# Substitutions in a minibinder against a viral sporulation initiation factor

Target, a viral sporulation initiation factor: MEKRIREELFNLGILSNRKGYAYIVDIMSNLDSALAIDGEIKKVAEKYGKSKDSIGSAVRNAVKTANHSLEVWKNYDCLTIKGFLTTMYYRTREESANE

Starting binder, a 69-residue minibinder: MKKIIEALQDAIFEAEDQASNYEYRLIQGKLDKAGEKRTRSKVKDLDGVIKELKKLLAKYKRLYKEANQ

In silico complex, binder last:
């Protein structure tokens, strides 16, 4: 699963040297449901000794600085932080089961 | 005081969440000229709120640390 998440991040042009990159990988690697996103954000915050707002700010900045000309962005309709993570969850779980 | 810090962190996260979505609407390029102006203004306002909330959060974190040393 983590490999597929890193592939999705690469195709989005999200830079691997951003703090938000590692946070996204950890959030997405441990999700069992899109409904668990808030809980997983809190767990990742605890893991890194950070606060929820610091996780949120880092993810926002990673998304903001990505290469939005890349075609994968067409699959992302909502970029609230939670909406972005939800879309990635379905793309990495449902499409990976297909291909 | 710990609950106040958590409430500020939650408020900052929600503001970041909304700002991210408005920024994406600008990137999509589906807004008319008036819509772009309004959306840029919303992002600017949200970033201002975030900045002030972060200042307040830093103040309460210092007070909490001092109260517990």

The site combines helical target residues, including I41, K52, D53, S57, R60, K64, I81 and K82, with loop residues such as H68, L79 and T80. The binder's first helix supplies most of the contacts, and its second helix adds a salt bridge from D47 to target R60.

All structures and binding effects described here are predicted by computation, not measured. Each step is built on and compared with the template, the best design up to that point. Substitutions always refer to the binder.

## 1. F13Q and D17E

With F13Q and D17E, the design ranks far lower and cannot be placed reliably on the target. In the template, F13 rests against target I41, K52, G56, I81 and K82, while D17 hydrogen-bonds to the backbone of target I81 and K82. Losing the aromatic ring may be costly, but the two effects are not separated here.

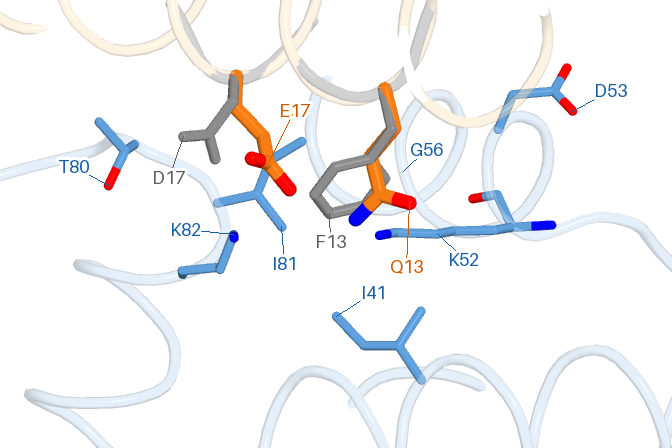
F13Q and D17E overlaid on the template's pose near target I41, K52, I81 and K82, with old side chains gray, new ones orange and target residues blue. Throughout, dashed lines are the polar contacts of just the one model drawn; the text follows the consensus of the predictions, so the two can differ.

## 2. D47E

D47E ranks worse, and its binding mode is uncertain. Glutamate keeps the charge that pairs D47 with target R60 but extends it by a methylene group, so the salt bridge may depend on reach as well as charge.

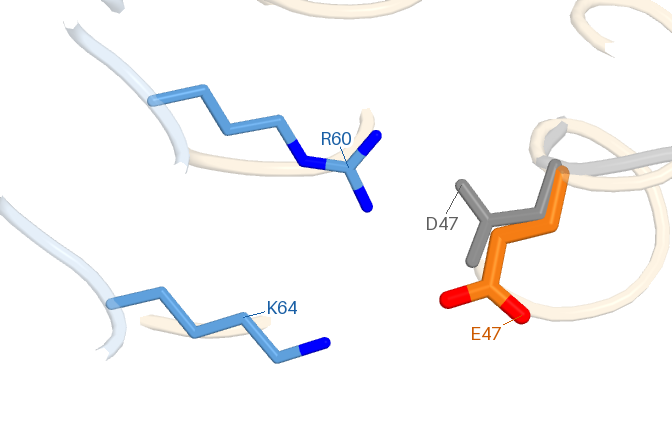
D47E overlaid on the template's pose beside target R60 and K64.

## 3. F13W

The predicted effect of F13W is negative, with no dependable model of the complex. Tryptophan is still aromatic, but its larger ring system may fit poorly where phenylalanine lies between target I41, G56 and I81.

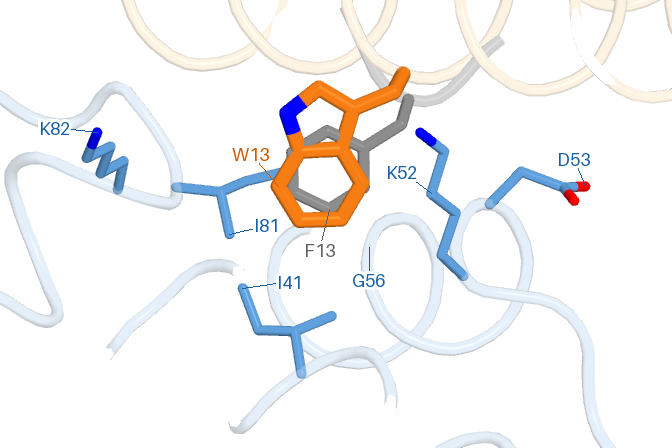
F13W among target I41, K52, G56, I81 and K82.

## 4. E16R

E16R ranks lower and leaves the pose unresolved. E16 hydrogen-bonds to target S57 and forms a salt bridge with target R60. Arginine would put a long, positive side chain next to R60, plausibly turning attraction into repulsion.

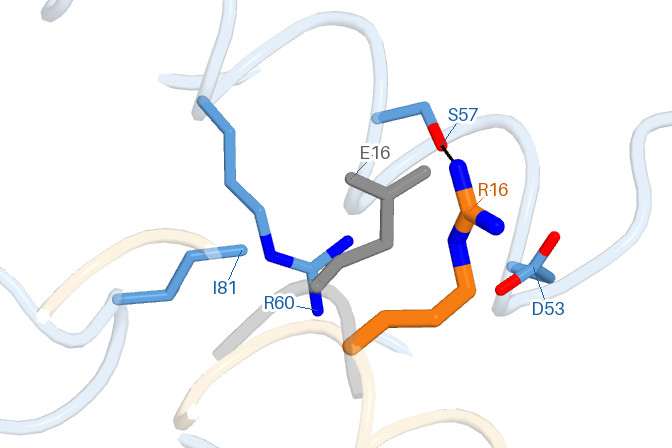
E16R near target S57 and R60.

## 5. I12V, D17K and K54N

Together, I12V, D17K and K54N rank far worse, without a reliable pose. I12 lies against target D53, and K54 only grazes target S57. D17K is a likely liability, since lysine cannot accept hydrogen bonds from the backbone of target I81 and K82, but it is not tested alone.

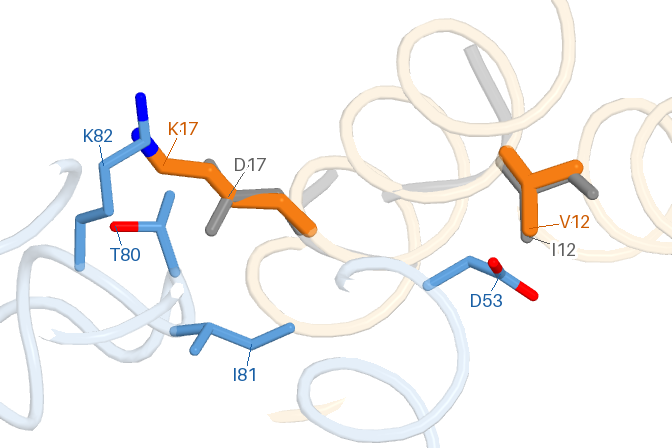
D17K and I12V overlaid on the template's pose near target D53, T80, I81 and K82.

## 6. E16N

E16N ranks better and becomes the template. Asparagine stays against target S57 and R60, gives up the hydrogen bond to S57 and replaces the salt bridge to R60 with a hydrogen bond. Charge is therefore dispensable here, and a shorter polar side chain may simply fit better beside R60.

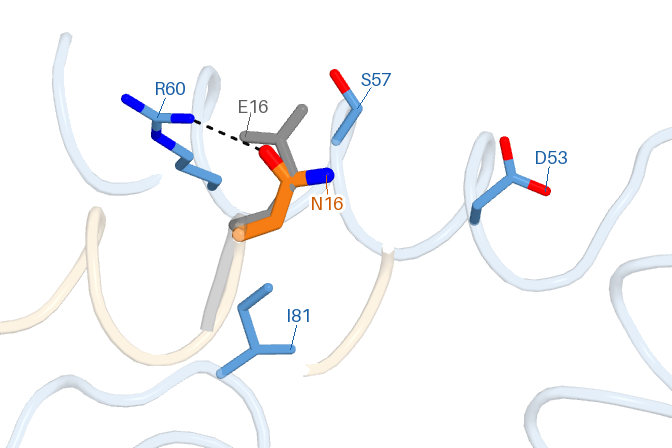
E16N beside target S57 and R60.

## 7. F13H, N16E and D47R

The combination of F13H, N16E and D47R has a strongly negative predicted effect, and its placement is uncertain. It makes the ring against target I41 and I81 more polar, undoes the previous gain, and reverses the charge of a partner of target R60. Any of these could contribute.

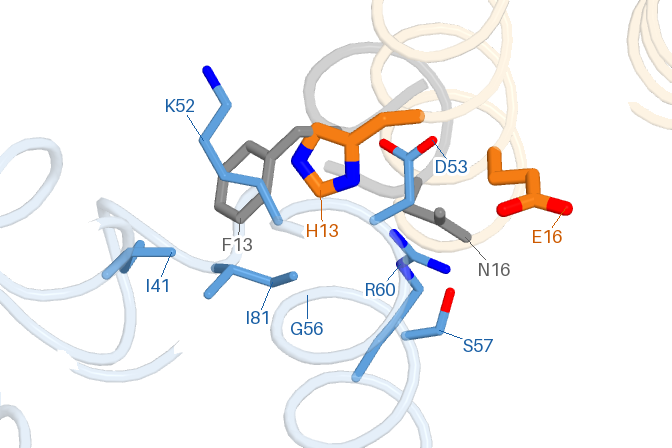
F13H and N16E near target I41, S57, R60 and I81.

## 8. I12M, E14L and D47N

I12M, E14L and D47N rank lower as a set. M12 keeps the contact with target D53, but L14 loses the salt bridge to target K82, and N47 holds target R60 by a hydrogen bond instead of a salt bridge. Binder Y24 also loses its bond to the backbone of target W73. Removing acids from a basic surface may explain the decline.

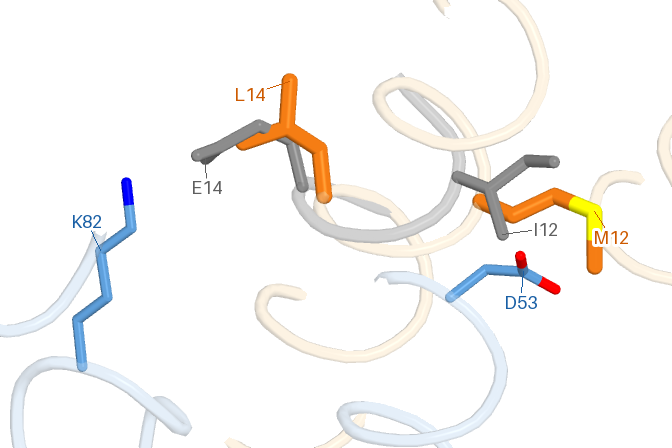
I12M and E14L with target D53 and K82.

## 9. Q9E, I27V and I50P

The variant with Q9E, I27V and I50P ranks far lower and has no trustworthy pose. Q9 is now only loosely in touch with target S51 and D53, and I27 leans on target H68. I50 hardly reaches target R60, but proline could disrupt the second helix near binder D47.

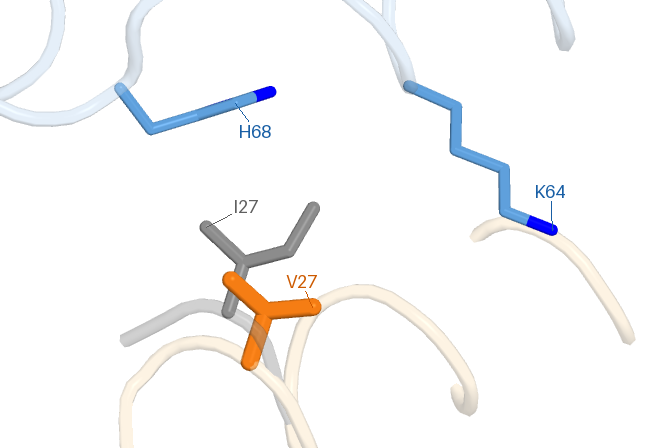
I27V near target K64 and H68.

## 10. Q9E, N16E and I27L

For Q9E, N16E and I27L, the predicted effect is negative. E9 touches target S51 but brings a like charge close to target D53, while L27 retains the contact with target H68. E16 recovers its hydrogen bond to target S57 and salt bridge to target R60. Restoring these bonds does not rescue the design, consistent with step 6.

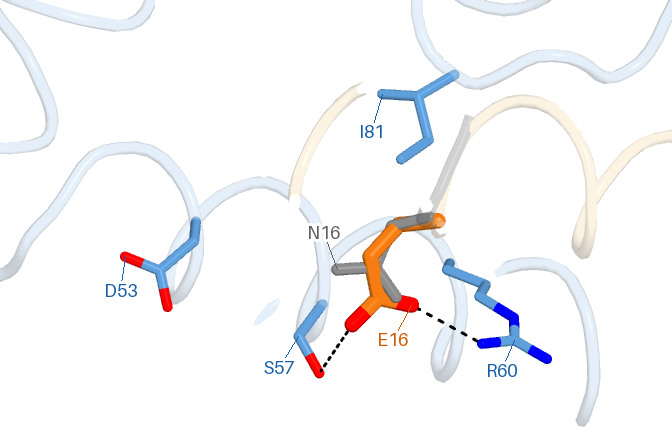
N16E near target D53, S57 and R60.

## 11. D17E

D17E alone ranks higher and is carried forward with N16. Glutamate preserves the hydrogen bonds to the backbone of target I81 and K82, and its packing extends from target T80 to both of those residues, which may account for the gain. This points to F13Q as the problem in step 1, although that variant still had E16.

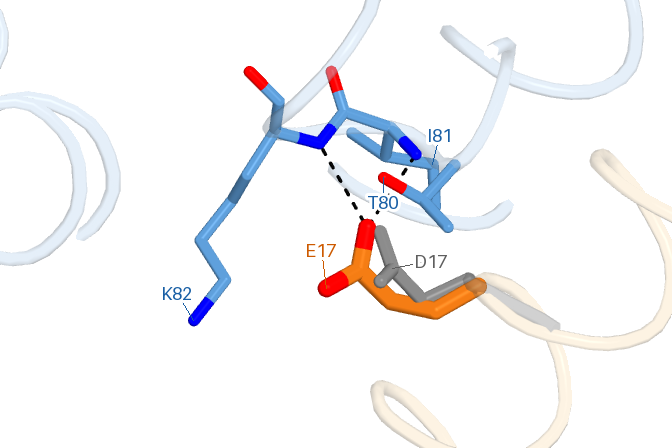
D17E against target T80, I81 and K82.

## 12. D10S, I12V and F13H

With D10S, I12V and F13H, the design ranks far worse and its binding mode is undefined. Serine cannot keep the salt bridge from D10 to target K52, valine offers less surface to target D53, and histidine again replaces the nonpolar ring at position 13. Their separate costs are unknown.

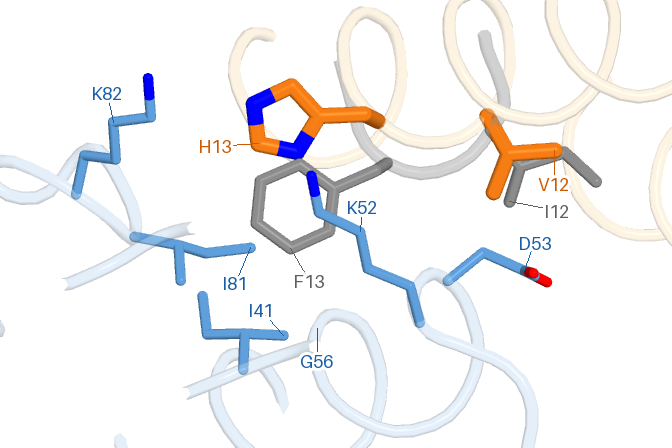
F13H and I12V near target I41, K52, D53 and I81.

## 13. E14W and N16E

Pairing E14W with N16E gives a large negative predicted effect and no reliable complex. E14 now makes only marginal contact with target K82, so a lost bond there is a weak explanation. The bulk of tryptophan, the longer side chain beside target R60, or both may be responsible.

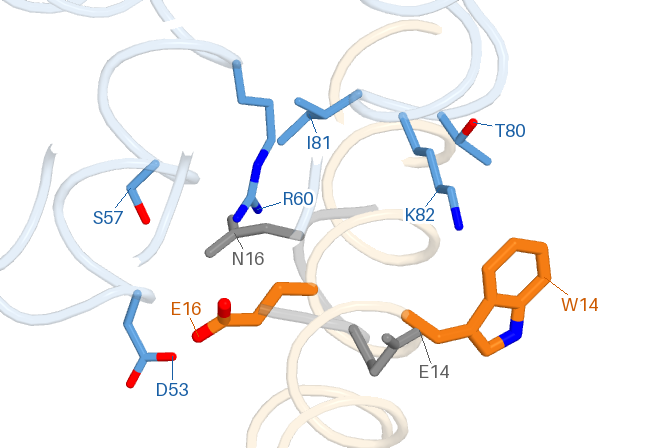
N16E and E14W near target S57, R60 and K82.

## 14. S20D and E23R

S20D with E23R ranks far lower, and the pose is again uncertain. S20 sits against target R60 and hydrogen-bonds to the backbone of target L79, where aspartate may be too large or unable to make the same bond. E23R swaps salt bridges to target R60 and K64 for likely repulsion.

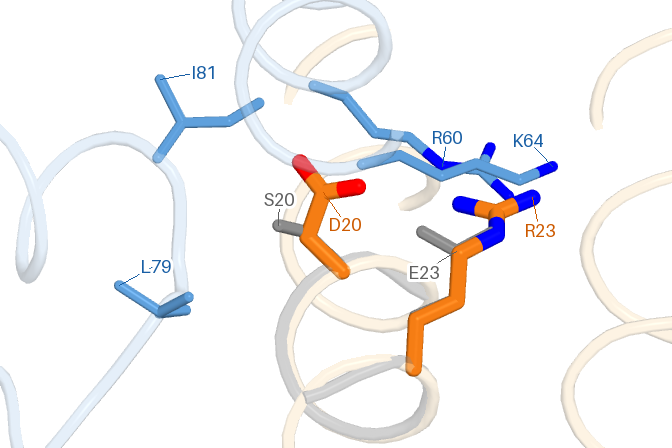
S20D and E23R overlaid on the template's pose near target R60, K64 and L79.

## 15. F13V, E14W and K61L

The predicted effect of F13V, E14W and K61L is strongly negative, with no settled placement. E14 and K61 only brush target K82 and S51, respectively. Valine probably cannot cover the patch that F13 spans from target I41 to K82, though E14W also features in the poor result of step 13.

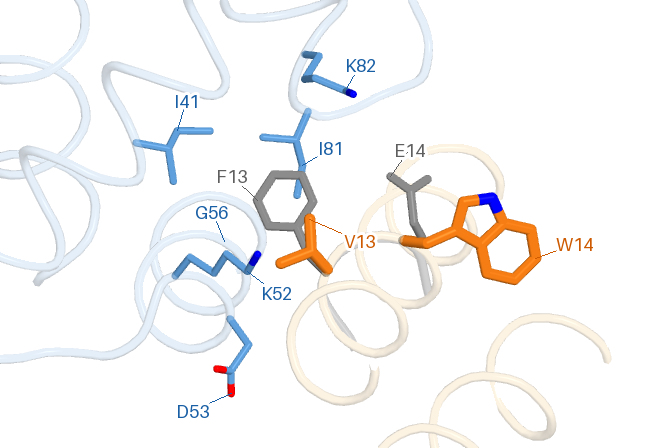
F13V and E14W near target I41, G56, I81 and K82.

## 16. N21D and Y24V

N21D and Y24V rank better together, and both enter the template. D21 keeps the hydrogen bond to the backbone of target L79 and the contact with T80, adding a backbone-to-backbone bond and packing with L79. V24 still touches target H68 and L79 but lacks the tyrosine's bonds to the backbone of target W73 and Y76.

Elsewhere, binder Q28 gains a hydrogen bond to target H68, I27 reaches target K64, and E23 settles against target R60. E23 loses its salt bridge to K64, and N16 its contact with target S57. The smaller valine may let the helix seat differently, but neither substitution is isolated.

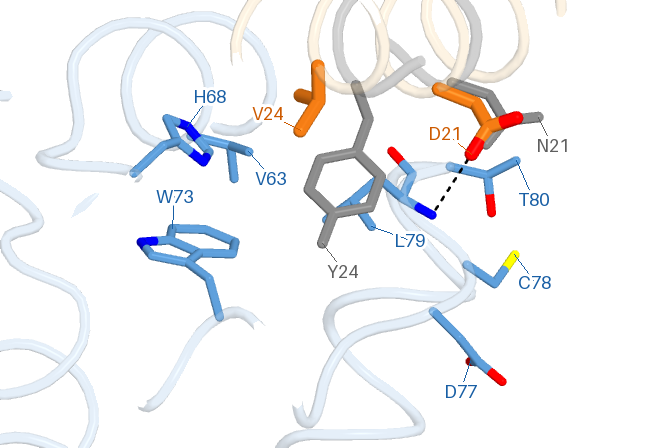
Y24V and N21D near target H68, W73, L79 and T80.

## 17. D21T

D21T ranks worse. Threonine bonds to the backbone of target T80 but loses the hydrogen bonds and packing with target L79, and binder Q28 parts from target H68. The return of the N16 and E23 contacts lost in step 16 does not compensate. A branched side chain seems less suited to this loop than aspartate.

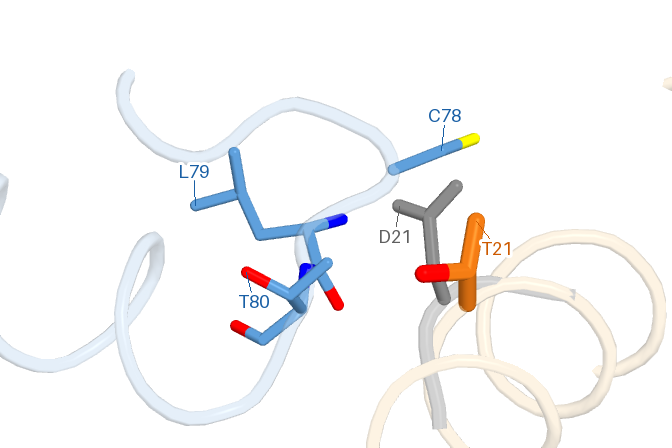
D21T beside target C78, L79 and T80.

## 18. N16D, E17D and Y64D

N16D, E17D and Y64D have a positive predicted effect, and all three are retained. D16 turns the hydrogen bond with target R60 into a salt bridge while staying short. D17 keeps the backbone bonds to target I81 and K82 but no longer lies against K82. Binder E23 trades its packing on R60 for a renewed salt bridge to target K64.

Binder position 64 has no stable target contact before or after, so contacts cannot explain any effect it has. D16 is a plausible source of the gain, but the credit cannot be assigned.

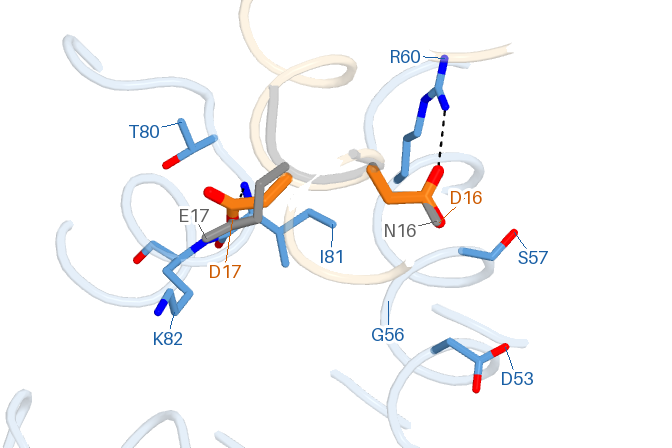
E17D and N16D near target R60, T80, I81 and K82.

## 19. E23Y, I27L and L57F

E23Y, I27L and L57F together rank far worse and yield no dependable pose. Tyrosine removes the charge that pairs E23 with target R60 and K64, a likely cost. Leucine reshapes the side chain against target K64 and H68, and phenylalanine adds bulk where L57 scarcely meets target D53.

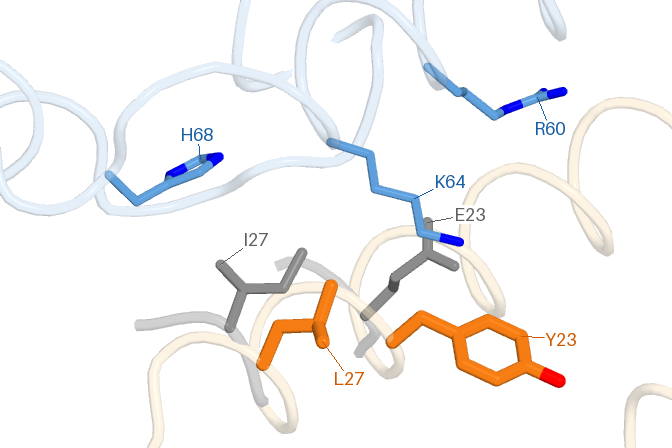
I27L and E23Y near target R60, K64 and H68.

## The final design and what the target favors

The best design, from step 18: MKKIIEALQDAIFEADDQASDYEVRLIQGKLDKAGEKRTRSKVKDLDGVIKELKKLLAKYKRLDKEANQ

It differs from the start by E16D, N21D, Y24V and Y64D, ranks far higher, and has a confidently predicted interface.

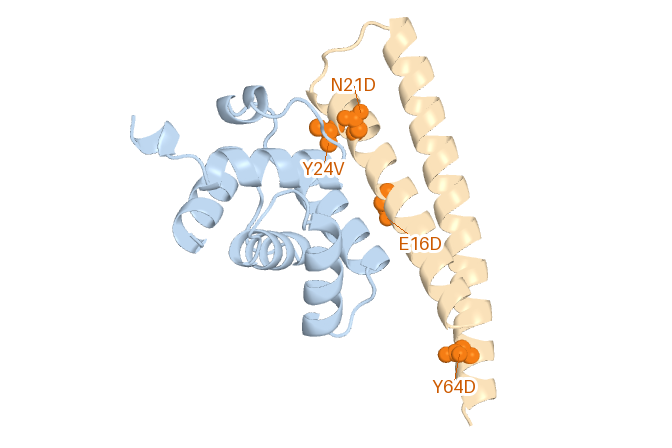
The final complex, with the target pale blue, the binder pale orange and the side chains that differ from the start as orange spheres.

The predictions favor phenylalanine at binder position 13, against the patch around target I41, G56 and I81. Every variant replacing it ranks lower, although only tryptophan is tested alone. They also favor acids facing the target's basic residues: D10 at K52, D16 and D47 at R60, and E23 at R60 and K64. Length appears to matter, with asparagine or aspartate preferred at position 16 and aspartate over glutamate at 47.

Along target L79 to K82, the favored side chains bond to the backbone: aspartate or glutamate at binder position 17, serine at 20 and aspartate at 21. Farther along the helix, nonpolar V24 and I27 meet target H68, Q28 hydrogen-bonds to it, and R25 bonds to the backbone of target D77.

The predictions argue against arginine at position 16 and threonine at 21. Less directly, from combined substitutions, they disfavor positive charge at 17, 23 or 47, tryptophan at 14, an acid at 9 beside target D53, and proline within the second helix.